# Stepwise substitutions in a minibinder for a sigma-70 region 4 protein

The target is an RNA polymerase sigma-70 region 4 domain-containing protein from Ruminococcus, possibly just one domain of it.

Target sequence: MTTTDEVKDYLRQAYKLDRRLQREQRKLEQLQSKVRYVSPSFEGMGGHGSDDKMSKAVADIIERTQRVQELTATYTARYGEIEQAIHSLHDDVLEEVLELRYLQYLKWDKIAERMNYTERHITRLHGIALKKMSVNVLECHP

Starting binder: QSEREKKKRFFREMFQREWAFFLRMAKKAAEKGSFNSGPFLSLFLELLALSEKFQRNGNDEKSFQEFMRAVDRFKKELKKQ

Backbone model:
Amino acid sequence: MTTTDEVKDYLRQAYKLDRRLQREQRKLEQLQSKVRYVSPSFEGMGGHGSDDKMSKAVADIIERTQRVQELTATYTARYGEIEQAIHSLHDDVLEEVLELRYLQYLKWDKIAERMNYTERHITRLHGIALKKMSVNVLECHP
Amino acid sequence: QSEREKKKRFFREMFQREWAFFLRMAKKAAEKGSFNSGPFLSLFLELLALSEKFQRNGNDEKSFQEFMRAVDRFKKELKKQ
């Protein structure tokens, strides 16, 4: 059975994956930066004694790169699924509220500003959209 | 489907195969200590940046060709070892 809370959890998956992907990308950037910084500047540290450290750094970068690629594929697939589910409402206004909230990650005040509505009106439209989504999900599962 | 989407899918598929092969080569080279030379490290980091650019640009031909030119340079440097 699908409630509006379950619909919200479904719609939030893109945001959760985006946040995790951004975190993993920052970790990868940090690893890459360390390698660039260390390679030309640590001549006084004994030169070739860093073979083991460089091999580990490259391996860590490779592992993190593969993790980022896997998350990117997951995020892209889930984003597309959620986008299609939102478009199944066939209501331009309700779709825009959900898209701005769950695919562009805007806060309610920014959505209200963007659409030229009050926050209270946006919240009402959001409730209507979630209810329609819960019906559409139920209809797709015979 | 459009001609544009067909080309993007083609380049994405080719990229996935070359990228997997590149990562395997790089891991083995790192285990052998090949990354002590400056050319390998700089090419490796360039390839990582070009792979990200290819994804960002939507798997377009121009970004793919840049990536493949860098792969060829990496392979050539590896053969010198």
């Amino acid at each position: 059975m699908t409630t509006t809370d379950e619909v919200k959890d479904y719609l939030r998956q893109a945001y959760k994956l985006d946040r995790r992907l951004q975190r993993e990308q920052r970790k990868l950037e940090q690893l890459q930066s360390k390698v660039r910084y260390v390679s030309p500047s640590f001549e006084g540290m004994g030169g070739h004694g860093s073979d083991d450290k460089m091999s580990k750094a490259v391996a860590d970068i490779i592992e993190r790169t593969q993790r980022v690629q896997e998350l990117t594929a997951t995020y892209t697939a889930r984003y597309g699924e959620i986008e299609q589910a939102i478009h199944s409402l066939h209501d331009d206004v309700l779709e825009e509220v959900l898209e701005l909230r769950y695919l562009q990650y805007l806060k309610w005040d920014k959505i209200a500003e963007r659409m030229n509505y009050t926050e209270r009106h946006i919240t009402r439209l959001h409730g209507i959209a979630l209810k329609k989504m819960s019906v559409n999900v139920l209809e797709c599962h015979p | 489907q459009s001609e544009r989407e067909k080309k993007k899918r083609f380049f994405r598929e080719m990229f996935q195969r070359e990228w997997a092969f590149f990562l395997r080569m790089a891991k083995k080279a790192a285990e052998k200590g090949s990354f002590n030379s400056g050319p390998f490290l700089s090419l490796f980091l360039e390839l990582l940046a070009l792979s990200e650019k290819f994804q960002r640009n939507g798997n377009d031909e121009k970004s793919f060709q840049e990536f493949m030119r860098a792969v060829d340079r990496f392979k050539k440097e590896l053969k010198k070892q």

All structures and outcomes here are computational predictions, and none has been confirmed by experiment.

## Step 1: F40I + Q55N

F40I + Q55N improved predicted binding over the starting design. Both positions lie in the binder's second helix, and neither touched the target steadily before or after, so the contacts do not explain the gain. This variant became the reference, the design on which the next substitutions were made.

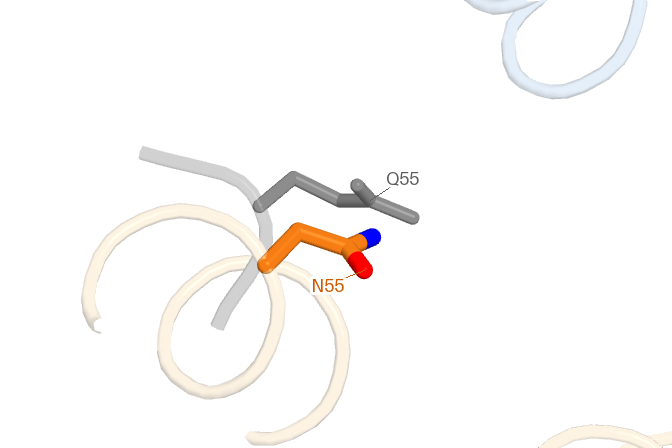
Q55N, with no target residue near enough to draw; close-ups show the old side chain in gray, the new one in orange and target residues in blue. Each close-up shows one of several predicted models, with close polar atoms joined by dashes; some don't hold up in repeat predictions, and the text doesn't count them.

## Step 2: W19P + L48F

With W19P + L48F, the modelled interface deteriorated sharply. Trp19, in the binder's first helix, had rested against target Thr65 and Gln69 and hydrogen-bonded to the latter. Leu48, in the second, had only grazed target Gln32, Ile61 and Thr65. The variant could not be placed reliably. Proline removes the indole ring and disrupts helices, a plausible cause, though the bulkier Phe48 may have contributed.

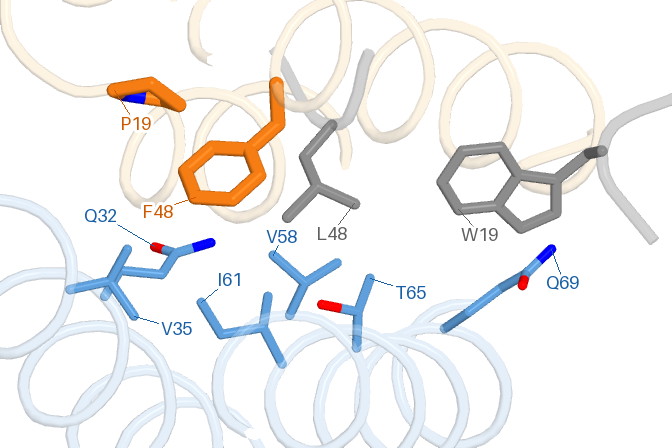
L48F and W19P, with target Gln32, Val35, Val58, Ile61, Thr65 and Gln69.

## Step 3: A26G

A26G was expected to hurt binding. Ala26, in the binder's first helix, had lightly touched target Ile62, and with glycine the binding position became uncertain. Even a methyl group may matter here, either by covering a hydrophobic neighbor or by keeping the helix stable.

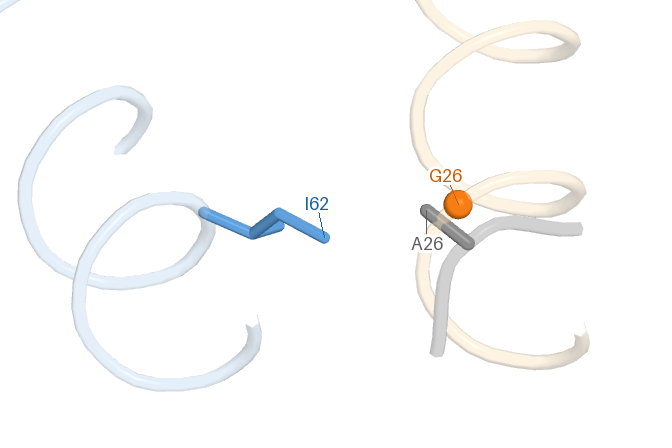
A26G, with target Ile62.

## Step 4: F35W + L45F

Predicted binding was reduced by F35W + L45F. Phe35, in the binder's loop, had lain against target Val58, while Leu45 in the second helix had brushed target Val35 and Arg36. No dependable arrangement emerged for the variant. Both substitutions add bulk, so crowding at either site is possible.

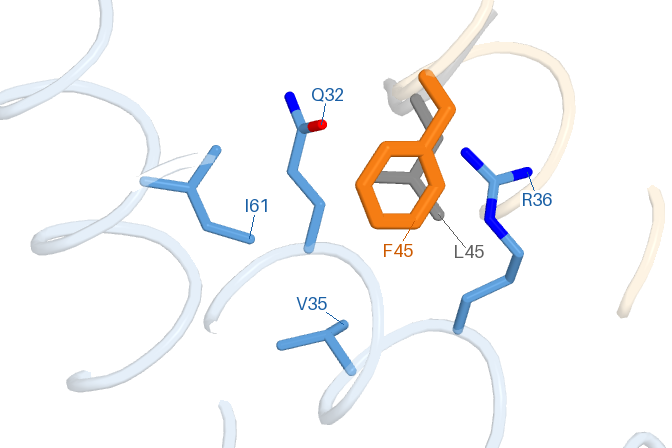
L45F, with target Gln32, Val35, Arg36 and Ile61.

## Step 5: E52I

The modelled interface improved with E52I. Glu52, in the binder's second helix, had made no lasting contact, whereas isoleucine settled against target Thr65 and Val68. Their methyl-bearing side chains probably suit a hydrocarbon partner better than a charged carboxylate.

The binder also shifted. Its Trp19 gained packing with target Gln66, Leu48 with target Thr65, and Ser51 formed a hydrogen bond to target Gln69, while binder Leu41 left target Met54. E52I was carried into the reference.

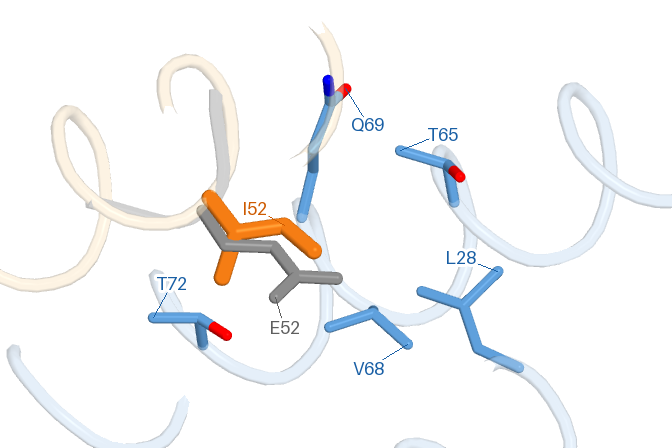
E52I, with the old binder laid onto the new pose, beside target Leu28, Thr65, Val68, Gln69 and Thr72.

## Step 6: Q16L

Q16L greatly reduced predicted binding. Gln16, in the binder's first helix, had no regular partner on the target, yet the leucine variant lacked a trustworthy placement. The contacts offer no explanation.

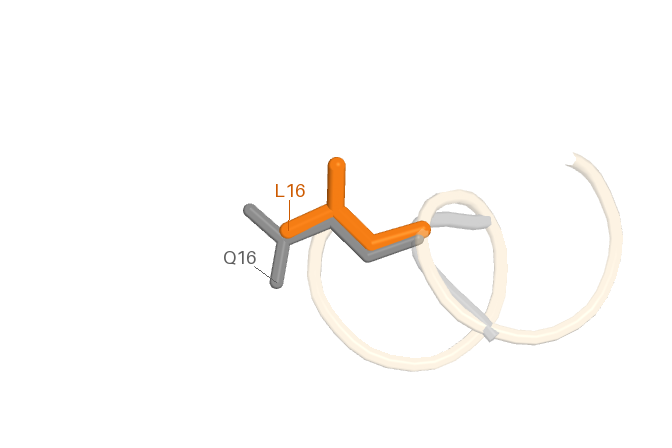
Q16L, with the variant laid onto the earlier pose and no target residue near enough to draw.

## Step 7: G33V + L48Y

G33V + L48Y was expected to hurt binding badly. Gly33 in the binder's loop had skimmed target Asp51, and Leu48 had been seated against target Thr65. How the variant would bind was unclear. Valine may deny the loop a conformation open to glycine, or tyrosine may be too large for the leucine's space.

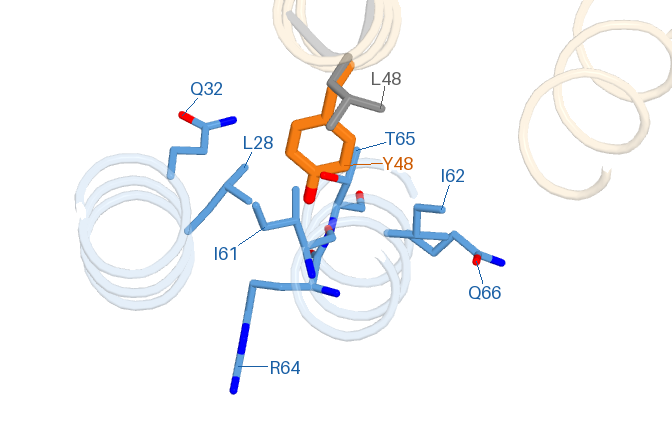
L48Y, with the variant laid onto the earlier pose, beside target Leu28, Gln32, Ile61, Ile62, Arg64, Thr65 and Gln66.

## Step 8: E5Q

Predicted binding was essentially unchanged by E5Q. Neither side chain at this position, early in the binder's first helix, engaged the target consistently, so the charge seems to matter little. The reference kept Glu5.

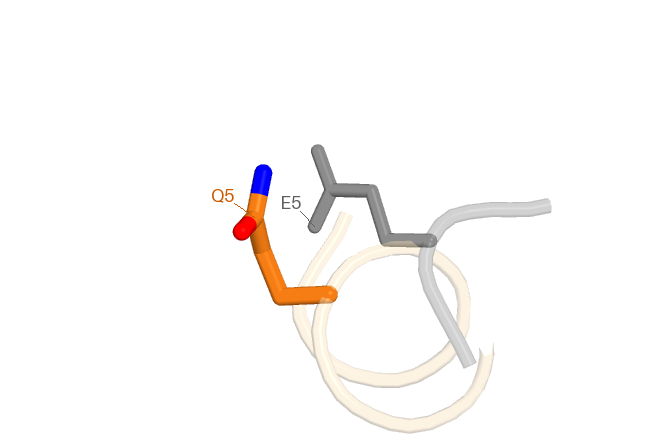
E5Q, with no target residue near enough to draw.

## Step 9: F15N + I52L

The modelled interface deteriorated severely under F15N + I52L. Phe15 in the binder's first helix had leaned on target Gln69, and Ile52 on target Thr65 and Val68. The variant found no convincing position. Asparagine gives up a broad aromatic face, and leucine branches differently from isoleucine; either could have spoiled the fit.

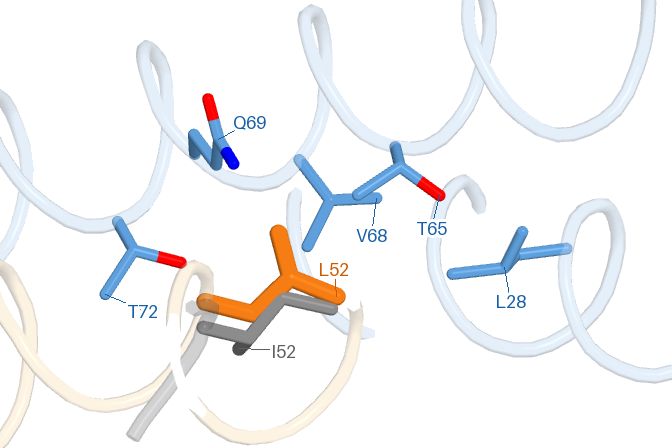
I52L, with the variant laid onto the earlier pose, beside target Leu28, Thr65, Val68, Gln69 and Thr72.

## Step 10: A30L + N36G

A30L + N36G brought a large reduction in predicted binding. Ala30, in the binder's first helix, had sat against target Ser55 and Val58, and Asn36 in the loop had hydrogen-bonded to target Asp51. The variant's placement was unreliable. Leucine may overfill a close approach between helices, while glycine removes the side-chain amide and may loosen the loop.

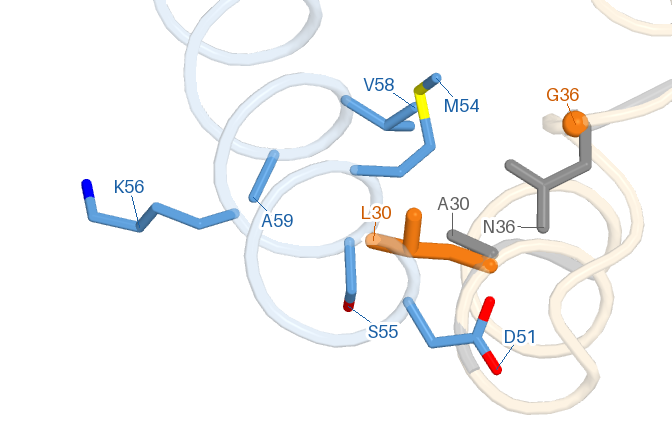
A30L and N36G, with the variant laid onto the earlier pose, beside target Asp51, Met54, Ser55, Lys56, Val58 and Ala59.

## Step 11: L23Y + N36Y

Binding was expected to suffer heavily from L23Y + N36Y. Leu23 in the binder's first helix had made a hydrophobic contact with target Ile62, and Asn36 had supplied the hydrogen bond to target Asp51. With tyrosines at both sites, no clear binding arrangement remained. The rings may fit poorly, though neither was tested alone.

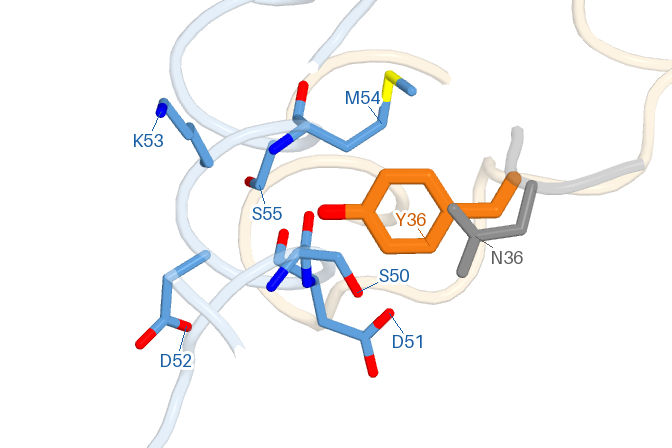
N36Y, with the variant laid onto the earlier pose, beside target Ser50, Asp51, Asp52, Lys53, Met54 and Ser55.

## Step 12: K8R + G38R

K8R + G38R greatly improved predicted binding. Neither position 8 in the binder's first helix nor 38 in its second held a steady target contact, before or after. Elsewhere, binder Asn55 gained a hydrogen bond to the backbone of target Gln69 and packed against target Ala73, while binder Ala30 lost contact with target Val58.

The effect thus appears indirect. Replacing glycine might stabilize the second helix, but the substitutions' contributions cannot be separated. Both entered the reference.

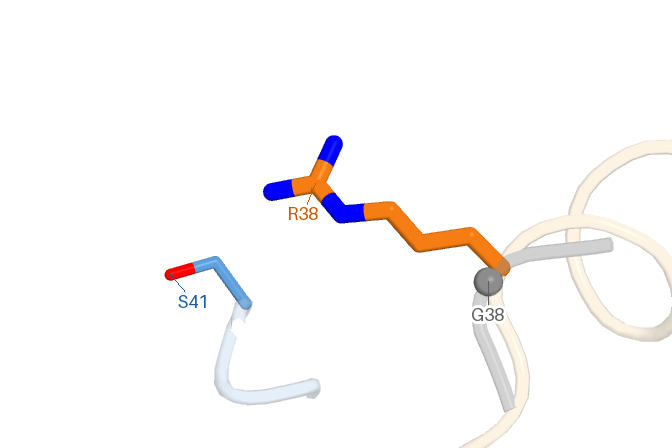
G38R, with target Ser41.

## Step 13: A49D

A49D reduced predicted binding. Ala49, in the binder's second helix, had no persistent contact, and aspartate only just reached target Gln32. Meanwhile, binder Asn55 lost its hold on the target's Gln69 backbone and Ala73. Aspartate favors helices less than alanine and may have disturbed how this one lay.

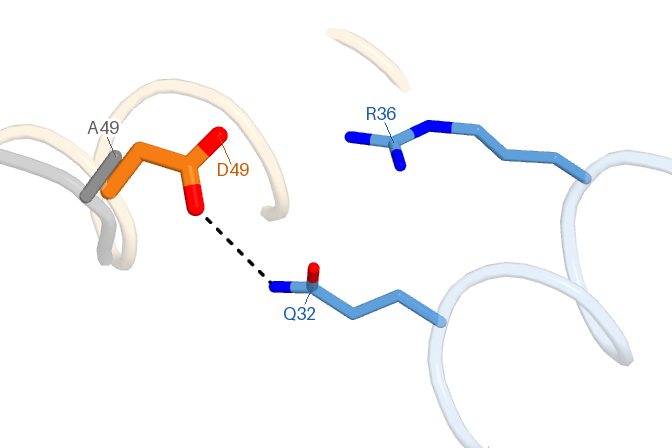
A49D, with target Gln32 and Arg36.

## Step 14: W19I + A49D

With W19I + A49D, the modelled interface deteriorated greatly. Binder Trp19 had spanned target Gln66 and Gln69, but isoleucine reached only Gln69. Binder Asp49 this time formed a salt bridge with target Arg36.

The binder moved: its Leu23 gained target Thr65 and Gln66, and its Ala26 gained target Ile62. However, binder Ala30, Phe35 and Leu45 lost their packing with target Ser55, Met54 and Gln32, respectively. The drop exceeded that from A49D alone, suggesting that the broad indole matters and that a new salt bridge need not compensate for lost packing.

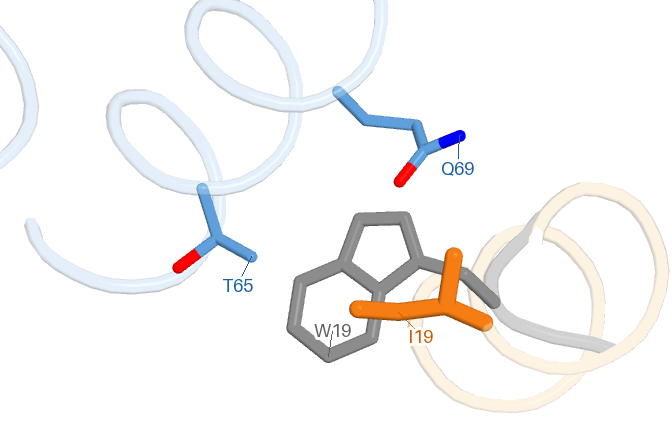
W19I, with the old binder laid onto the new pose, beside target Thr65 and Gln69.

## Step 15: E31K + S51L

Predicted binding was much reduced by E31K + S51L. Glu31, in the binder's first helix, had made glancing contact with target Ser55, and Ser51 in the second had hydrogen-bonded to target Gln69. The variant could not be positioned with confidence. Leucine's side chain cannot make that bond, although the charge reversal may also have mattered.

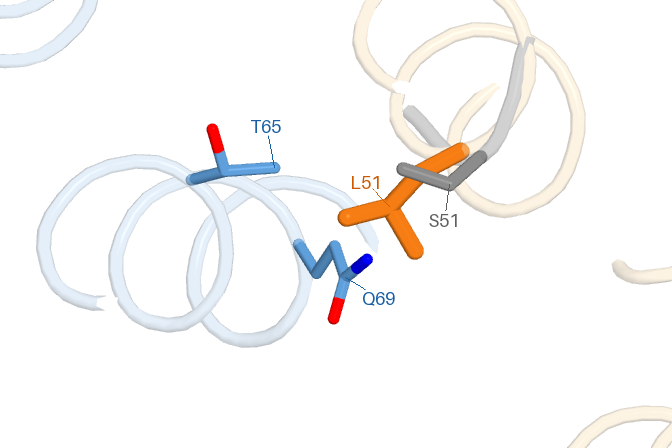
S51L, with the variant laid onto the earlier pose, beside target Thr65 and Gln69.

## Step 16: F15H + L23F

F15H + L23F was expected to hurt binding substantially. Local contacts changed little: binder His15 grazed target Gln69 as phenylalanine had, and binder Phe23 still met target Ile62. Binder Trp19 and Ala30 gained packing with target Thr65 and Val58, and binder Arg56 hydrogen-bonded to target Gln25.

However, binder Asn55 lost its contacts with the target's Gln69 backbone and Ala73. As in step 13, that loss accompanied a poorer prediction, hinting that this end of the interface matters.

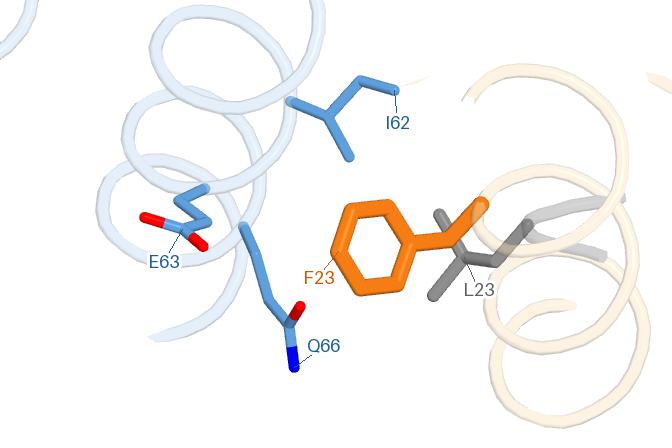
L23F, with target Ile62, Glu63 and Gln66.

## The final design and what the target favors

The best design came from step 12 and carried K8R + G38R + F40I + E52I + Q55N. Its modelled interface was confident, and predicted binding was greatly improved over the start.

Final binder: QSEREKKRRFFREMFQREWAFFLRMAKKAAEKGSFNSRPILSLFLELLALSIKFNRNGNDEKSFQEFMRAVDRFKKELKKQ

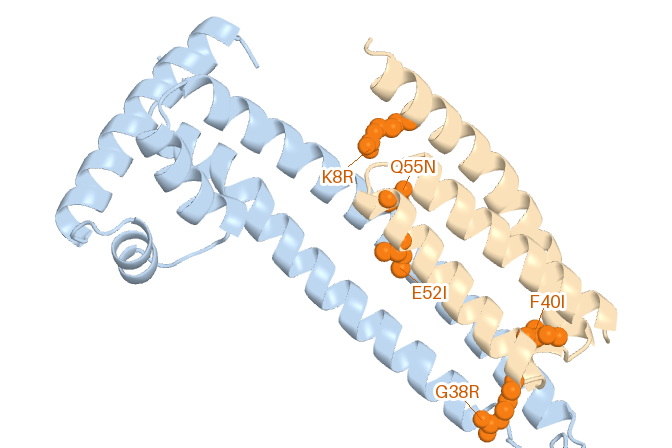
The final complex, with the target in pale blue, the binder in pale orange and the side chains that differ from the start as orange spheres.

The predictions favor a hydrophobic face along the target's helical stretch from Met54 to Gln69. Broad aromatics served at binder Trp19, against target Gln66 and Gln69; Phe35, against target Met54 and Val58; and Phe44, against target Val58, Ile61 and Ile62, though Phe44 was never varied.

Aliphatic side chains filled the spaces between: binder Leu23 met target Ile62, Leu48 met target Thr65, and Leu41 and Leu45 covered target Gln32, Val35 and Arg36. The clearest single gain came from isoleucine at binder position 52, against target Thr65 and Val68.

Small residues appear to suit the polar contacts. Binder Ala30 hydrogen-bonded through its backbone to target Ser55, Asn36 bonded to target Asp51, and Ser51 to target Gln69. Binder Asn55 bonded to the backbone of target Gln69, packed against target Thr72 and Ala73, and made a backbone hydrogen bond to target Thr76. The binder's Arg8 and Arg38 were favored as a pair despite having no steady contacts.

The predictions argue against Q16L, A26G and A49D individually, and against replacing binder Trp19. Larger side chains at binder positions 23, 30, 35, 45 and 48, and replacements of Phe15, Asn36 or Ser51, also fared poorly, but only in pairs, so those warnings are less certain.